The target is an HTH deoR-type domain-containing protein from Clostridia.

Target sequence: MNDRQQQLISLLCQRRSDSIQNLAMELGVCERTIRRDIEELTLTYPIETVRGRYGGGVRMADWYFQDRPKLTPKQTALLKRLAIGLHGEDLDEMNRILTHFAS

Starting minibinder sequence: MSSIERLIRLLSKLAMKQLKDKKIARKLTRKLKKAIKKYPKFKLEIAAHFINLVLEQKEKEEAAQ

Folding the sequences together gives this model.
Amino acid sequence: MNDRQQQLISLLCQRRSDSIQNLAMELGVCERTIRRDIEELTLTYPIETVRGRYGGGVRMADWYFQDRPKLTPKQTALLKRLAIGLHGEDLDEMNRILTHFAS
Amino acid sequence: MSSIERLIRLLSKLAMKQLKDKKIARKLTRKLKKAIKKYPKFKLEIAAHFINLVLEQKEKEEAAQ
């Protein structure tokens, strides 16, 4: 991934959405270059095209951030309380979730 | 039941147990299902976001008392 594409990911994670025109102006390239970058990045990142009504743009999915998501202690405690009432495969799945986020 | 379906069910149960406004709980669950269906490899990132939304809504409900 080149430096321009790294900047694109950072901008979209920070801003959540932008127009192709603004991204092209800010990064000093033509719109076709930005569209090509987005097509390539969409293979790896959950970037969505926003089109139709008022022009073209792109956005990063609401749940995607550059940093790995972690649960806060409050969120973890909530899941642990829910787990108390679980059995069998439900408990196993909750424990897998808790283990995934515990680092 | 698949691992993804089980994850969705557990998170739906979380929202229904924690929130007074069941309409909002169901709305959040629909968004969860749609996002996981579209991006199944990001199921855990989507789950973390969902849990955060449930807690934010719960704090709003507690502040309104």
């Amino acid at each position: 991934m080149n430096d321009r594409q790294q900047q694109l990911i950072s901008l979209l994670c920070q801003r959540r959405s932008d127009s192709i025109q603004n991204l092209a102006m800010e990064l000093g390239v033509c719109e076709r270059t930005i569209r090509r970058d987005i097509e390539e990045l969409t293979l790896t990142y959950p970037i969505e095209t926003v089109r139709g009504r008022y022009g073209g743009g792109v956005r990063m999915a609401d749940w995607y951030f550059q940093d790995r998501p972690k649960l806060t202690p409050k969120q973890t405690a909530l899941l642990k309380r829910l787990a108390i009432g679980l059995h069998g495969e439900d408990l196993d799945e909750m424990n897998r979730i808790l283990t995934h986020f515990a680092s | 039941m698949s691992s993804i379906e089980r994850l969705i069910r557990l998170l739906s149960k979380l929202a229904m147990k924690q929130l007074k406004d069941k309409k909002i709980a169901r709305k959040l669950t629909r968004k969860l299902k749609k996002a996981i269906k579209k991006y199944p490899k990001f199921k855990l990132e989507i789950a973390a976001h969902f849990i955060n939304l449930v807690l934010e809504q719960k704090e709003k409900e507690e502040a309104a008392q």

Every structure and binding outcome described here was predicted by computation, and none was measured.

## Trial 1: position 55

L55->F was predicted to make the binder superior to the template, meaning the best design so far, here the starting sequence. This helix 3 residue lay against target Q75 and L78 both before and after. The broader ring may have covered them better, although the contacts alone did not explain the gain. F55 was carried forward.

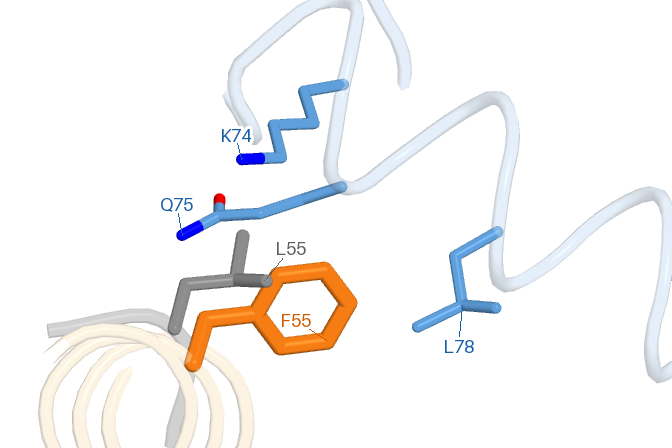
L55->F beside target K74, Q75 and L78, with the old side chain gray, the new one orange and target residues blue. These views use one predicted model apiece and draw its polar contacts as dashes; the description keeps to bonds found in a majority of the models.

## Trial 2: positions 11, 38, 45 and 46

L11->A/K38->E/E45->R/I46->E came out as likely to bind far more loosely than the template, and it could not be placed reliably on the target. Binder K38 had formed a salt bridge with target E48, and I46 had rested on target W63, while L11 and E45 had only grazed the surface. Reversing the first charge and putting an acid against the tryptophan were plausible liabilities, but neither was tested alone.

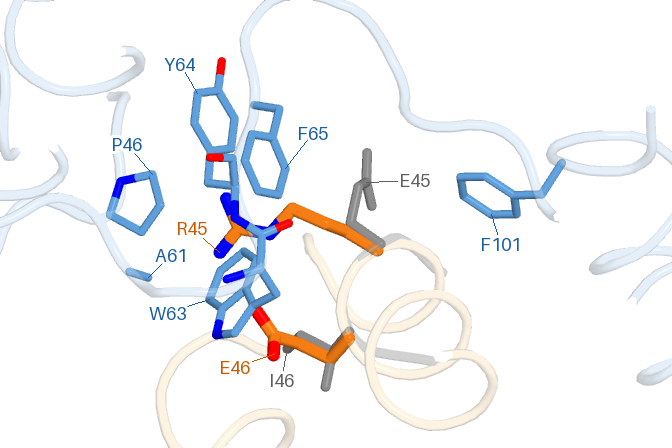
E45->R/I46->E, laid onto the template's pose, near target P46, W63, Y64 and F101.

## Trial 3: position 44

In the modelled complex, L44->W bound far more favorably than the template. At the start of helix 3, the leucine had touched target H100 and F101. Tryptophan kept both, reached I97 and hydrogen-bonded to H100. Its indole offers a wide nonpolar face together with a hydrogen-bond donor, which probably suited this partly aromatic, partly polar patch. W44 joined the template.

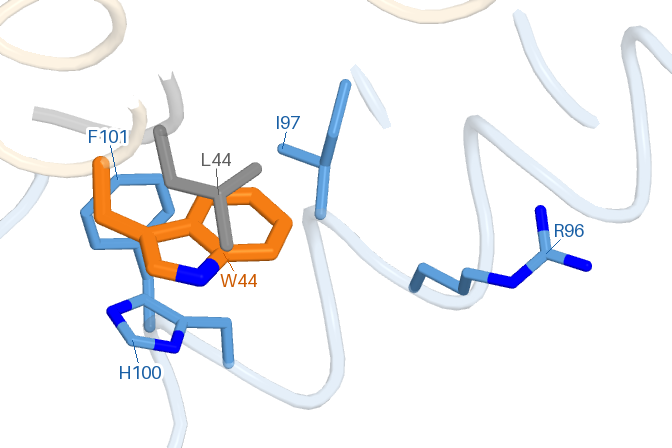
L44->W among target R96, I97, H100 and F101.

## Trial 4: positions 10, 17, 18 and 44

L10->I/K17->E/Q18->L/W44->D was expected to leave the binder inferior to the template. In helix 1, I10 traded target M94 for L86 and D90, E17 nearly left L82, and L18 stayed on L78. Binder D44 gained a salt bridge with target R96 but gave up I97 and the hydrogen bond to H100. Losing the indole was a likely cost, though the substitutions could not be separated.

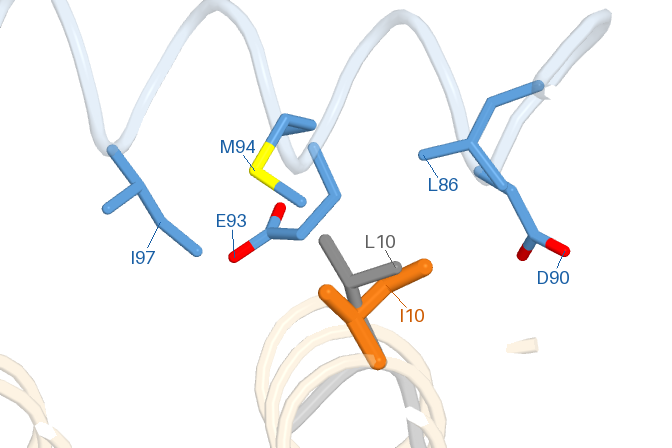
L10->I near target L86, D90, E93, M94 and I97.

## Trial 5: positions 3, 9, 46 and 48

For S3->A/R9->K/I46->M/A48->Y, the prediction was much looser binding than the template's. Binder position 3 remained peripheral, K9 kept a salt bridge to target D90 but not E89, and M46 still met W63. In helix 3, A48 had sat against target F101, and the tyrosine also reached P69 and L71. Extra contacts need not mean a better fit: the ring may have crowded a closely packed spot.

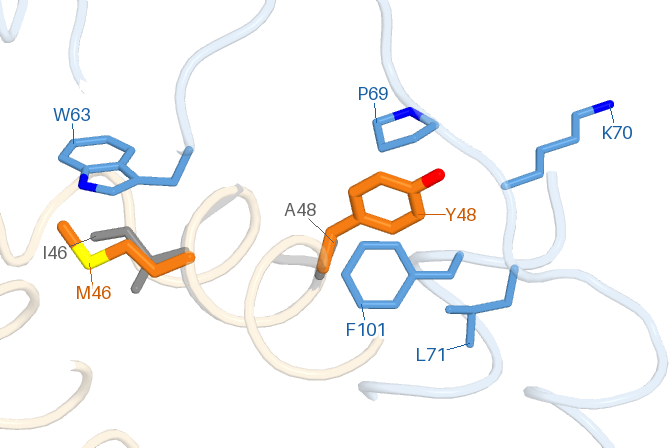
A48->Y/I46->M with target W63, P69, L71 and F101.

## Trial 6: positions 14, 45, 51 and 59

L14->I/E45->F/I51->F/E59->A bound more favorably than the template in the model. In helix 1, position 14 shifted from target L79 to L82. In helix 3, F45 added target Y64 to W63 and P69, F51 kept L71 while exchanging Q75 for L79, and A59 gave up a salt bridge with K74. Better nonpolar packing may have outweighed that loss. All four substitutions were carried forward.

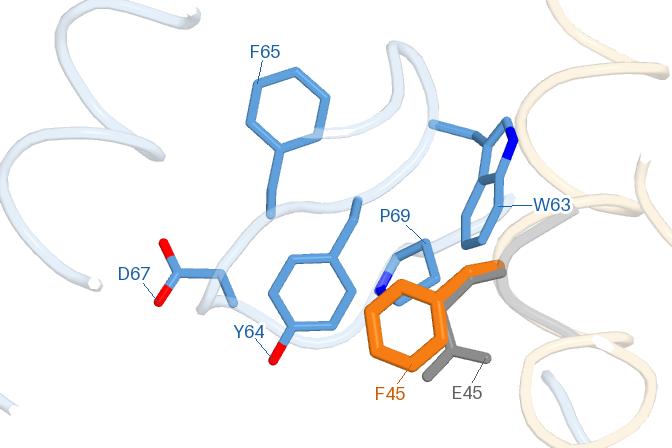
E45->F against target W63, Y64 and P69.

## Trial 7: positions 17, 18, 44 and 46

By prediction, K17->A/Q18->L/W44->Y/I46->P made the binder inferior to the template. Binder A17 lost target L82, which L18 picked up. Y44 covered target I97, H100 and F101 as tryptophan had, but without the hydrogen bond. Binder P46 still touched target W63, although proline can strain a helix. The missing bond or the proline could have contributed.

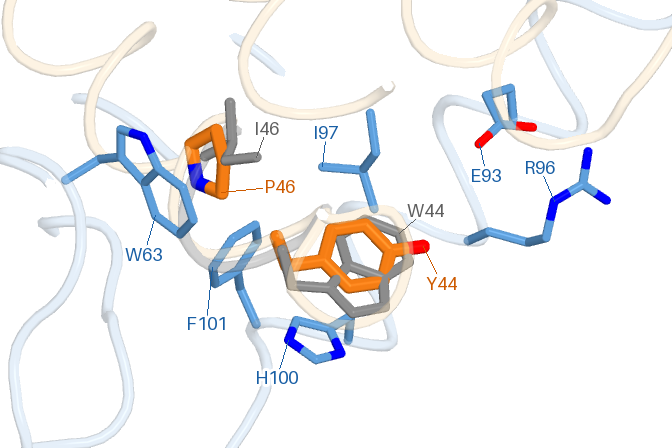
W44->Y/I46->P with target W63, I97, H100 and F101.

## Trial 8: position 51

F51->L gave a binder predicted to be looser than the template. Leucine met the same target residues, L71 and L79, so the difference probably lay in how fully the side chain filled this hydrophobic space. The result suggested that F51 had contributed to the gain in trial 6.

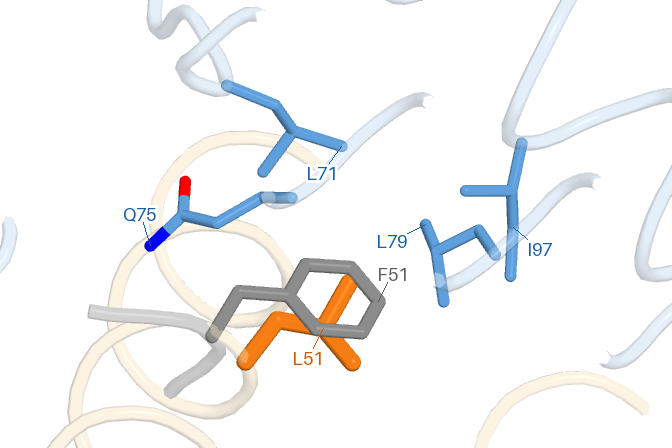
F51->L near target L71, Q75, L79 and I97.

## Trial 9: position 44

In the computed complex, W44->N bound far less favorably than the template. Asparagine preserved the hydrogen bond to target H100 but lost I97 and F101. The bond by itself was apparently no replacement for a large surface laid over those nonpolar residues.

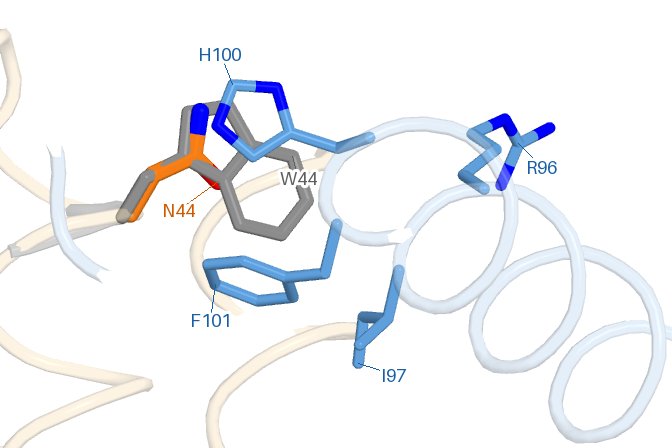
W44->N beside target R96, I97, H100 and F101.

## Trial 10: position 45

F45->E left the binder on par with the template in predicted binding. The restored glutamate lost target Y64 but still lay against W63 and P69. The ring at this position was therefore probably not what had driven trial 6. The template kept F45.

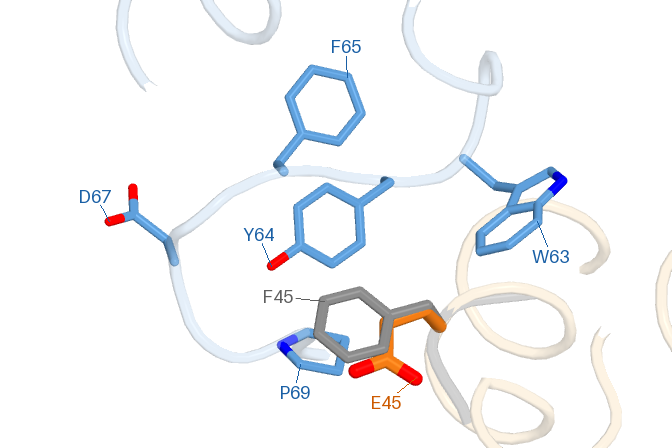
F45->E near target W63, Y64 and P69.

## Trial 11: positions 6, 46, 48 and 51

R6->L/I46->W/A48->Y/F51->W was predicted to bind far more loosely than the template, and no trustworthy bound arrangement emerged. The set removed binder R6's salt bridge with target E93 and enlarged the side chains that had faced target W63, F101, L71 and L79. Overcrowding along helix 3 was a reasonable inference. Y48 had also been present in trial 5, but was never isolated.

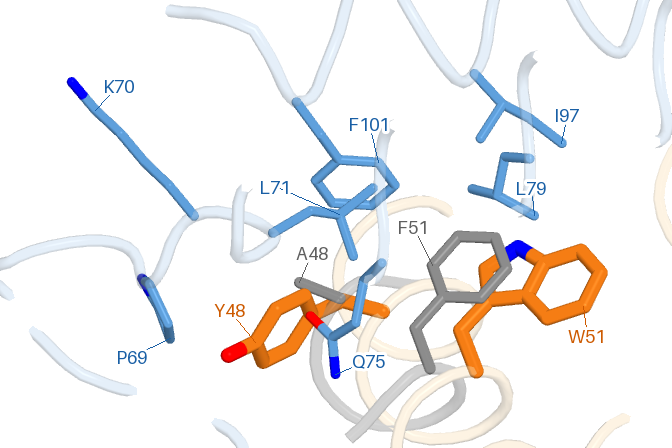
A48->Y/F51->W with target P69, L71, L79 and F101.

## Trial 12: position 44

When modelled with the target, W44->L bound far less favorably than the template. Leucine touched only target H100, losing I97, F101 and the hydrogen bond. This mirrored trial 3: hydrophobic character was apparently insufficient without tryptophan's reach and polar group.

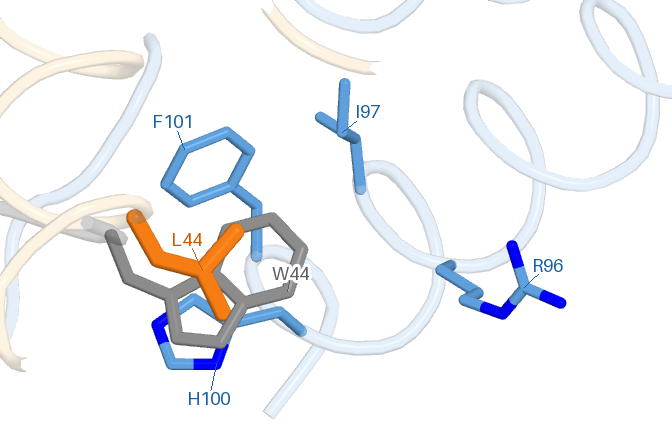
W44->L beside target R96, I97, H100 and F101.

## Trial 13: positions 7, 35, 45 and 55

L7->M/A35->P/F45->L/F55->V was expected to put the binder level with the template. Binder M7 drew back from target E93 and I97, while P35 in helix 2 settled onto W63. L45 lost target W63, and V55 lost L78. Either these positions were tolerant or gains and losses cancelled. None of the substitutions was kept.

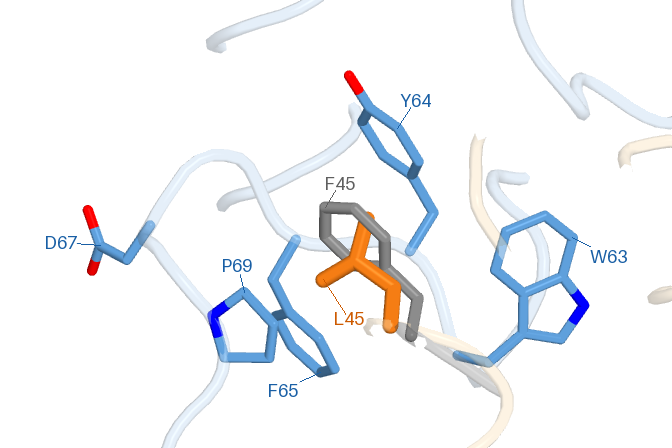
F45->L near target W63, Y64 and P69.

## Trial 14: position 9

R9->Q yielded predicted binding about as tight as the template's. The helix 1 arginine had paired with target D90, whereas glutamine made no lasting contact. Exposed salt bridges often add little because water competes for both charges, which may have been the case here. R9 stayed.

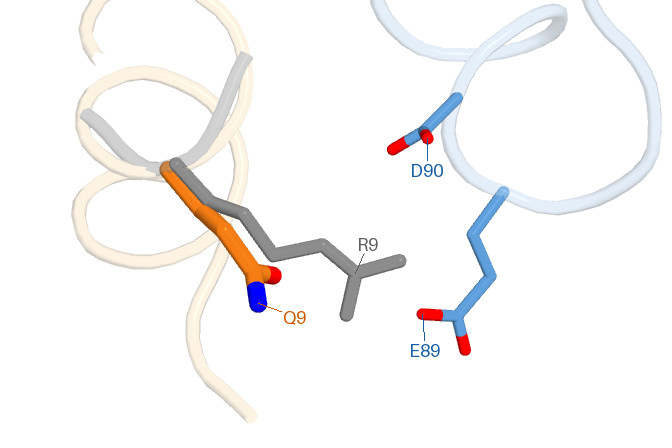
R9->Q opposite target E89 and D90.

## Trial 15: position 41

In the model, K41->E bound about as favorably as the template. This lysine, in the loop before helix 3, had hydrogen-bonded to the backbone of target T44. Glutamate had no steady partner, so that bond appeared dispensable. The template was unchanged.

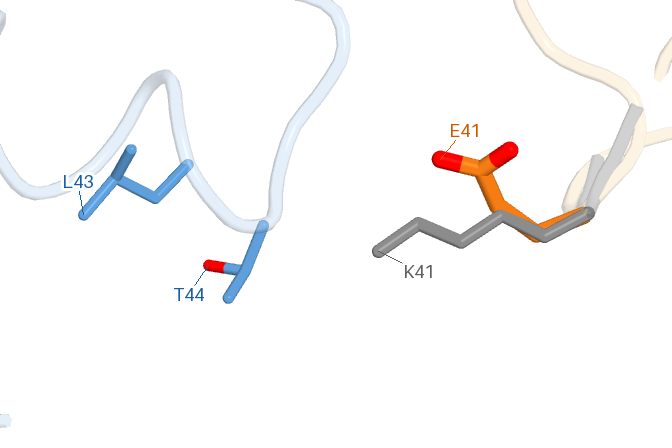
K41->E near target L43 and T44.

## Trial 16: position 42

F42->I was predicted to make the binder far inferior to the template. In the same loop, isoleucine retained phenylalanine's partners, target P46, W63 and Y64, although binder Y39 lost W63. The contacts did not account for so large a drop. A flat ring probably fitted among the proline and aromatics in a way that a branched side chain could not.

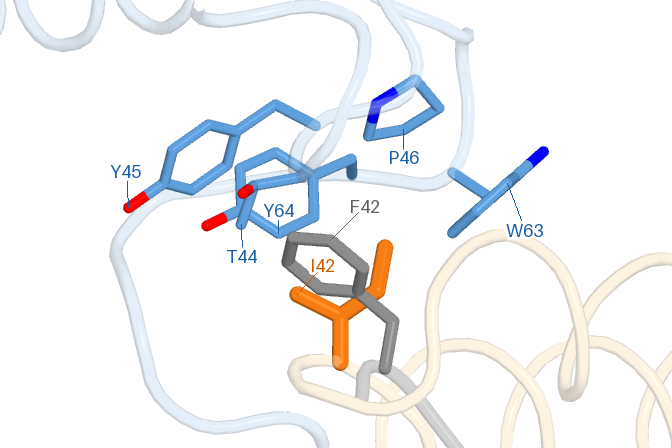
F42->I among target P46, W63 and Y64.

## Trial 17: positions 10, 35, 45 and 48

L10->V/A35->D/F45->D/A48->G gave a binder predicted to be tighter than the template. Binder V10 added target I97 to D90, E93 and M94, while L11 gained I97 and I14 gained L79 and M94. D45 lost target P69 but formed a salt bridge with R68. D35 leaned on target W63 despite the like charge of nearby D62, and G48 only brushed P69 and F101. Smaller side chains may have let the helices sit closer, but no single substitution could be credited. All four were kept.

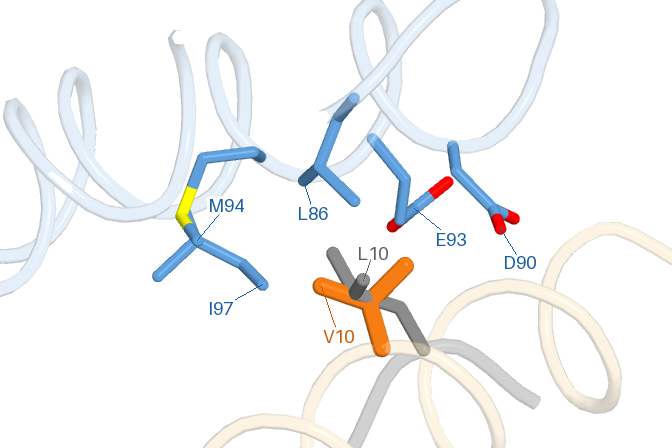
L10->V with target D90, E93, M94 and I97.

## What the predictions favor

The design from trial 17 was the best overall, with a confidently modelled interface and far better predicted binding than the starting sequence.

Final sequence: MSSIERLIRVLSKIAMKQLKDKKIARKLTRKLKKDIKKYPKFKWDIAGHFFNLVFEQKAKEEAAQ

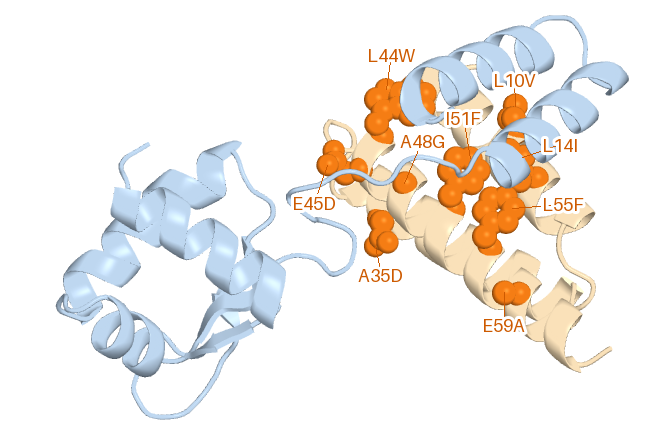
The whole final complex, with the target pale blue, the binder pale orange and side chains that differ from the start as orange spheres.

The predictions most clearly favored aromatics at three binder positions: tryptophan at 44, covering target I97 and F101 and hydrogen-bonding to H100; phenylalanine at 42, against target P46, W63 and Y64; and phenylalanine at 51, against target L71 and L79. Phenylalanine at 55, near target Q75, also improved on leucine, though valine was tolerated there alongside other substitutions.

With less certainty, they favored compact nonpolar residues at binder positions 10 and 14, facing target L79, L82, M94 and I97, along with isoleucine at 46 and a very small residue at 48. Position 45 accepted acidic or hydrophobic side chains, and the polar contacts of binder R9 and K41 were individually expendable.

The substitutions to avoid, by these predictions, were smaller side chains at 42, 44 or 51, even hydrophobic ones. Bulk at 48 and charge, proline or bulk at 46 were also suspect, although they were only tried in combination with other changes.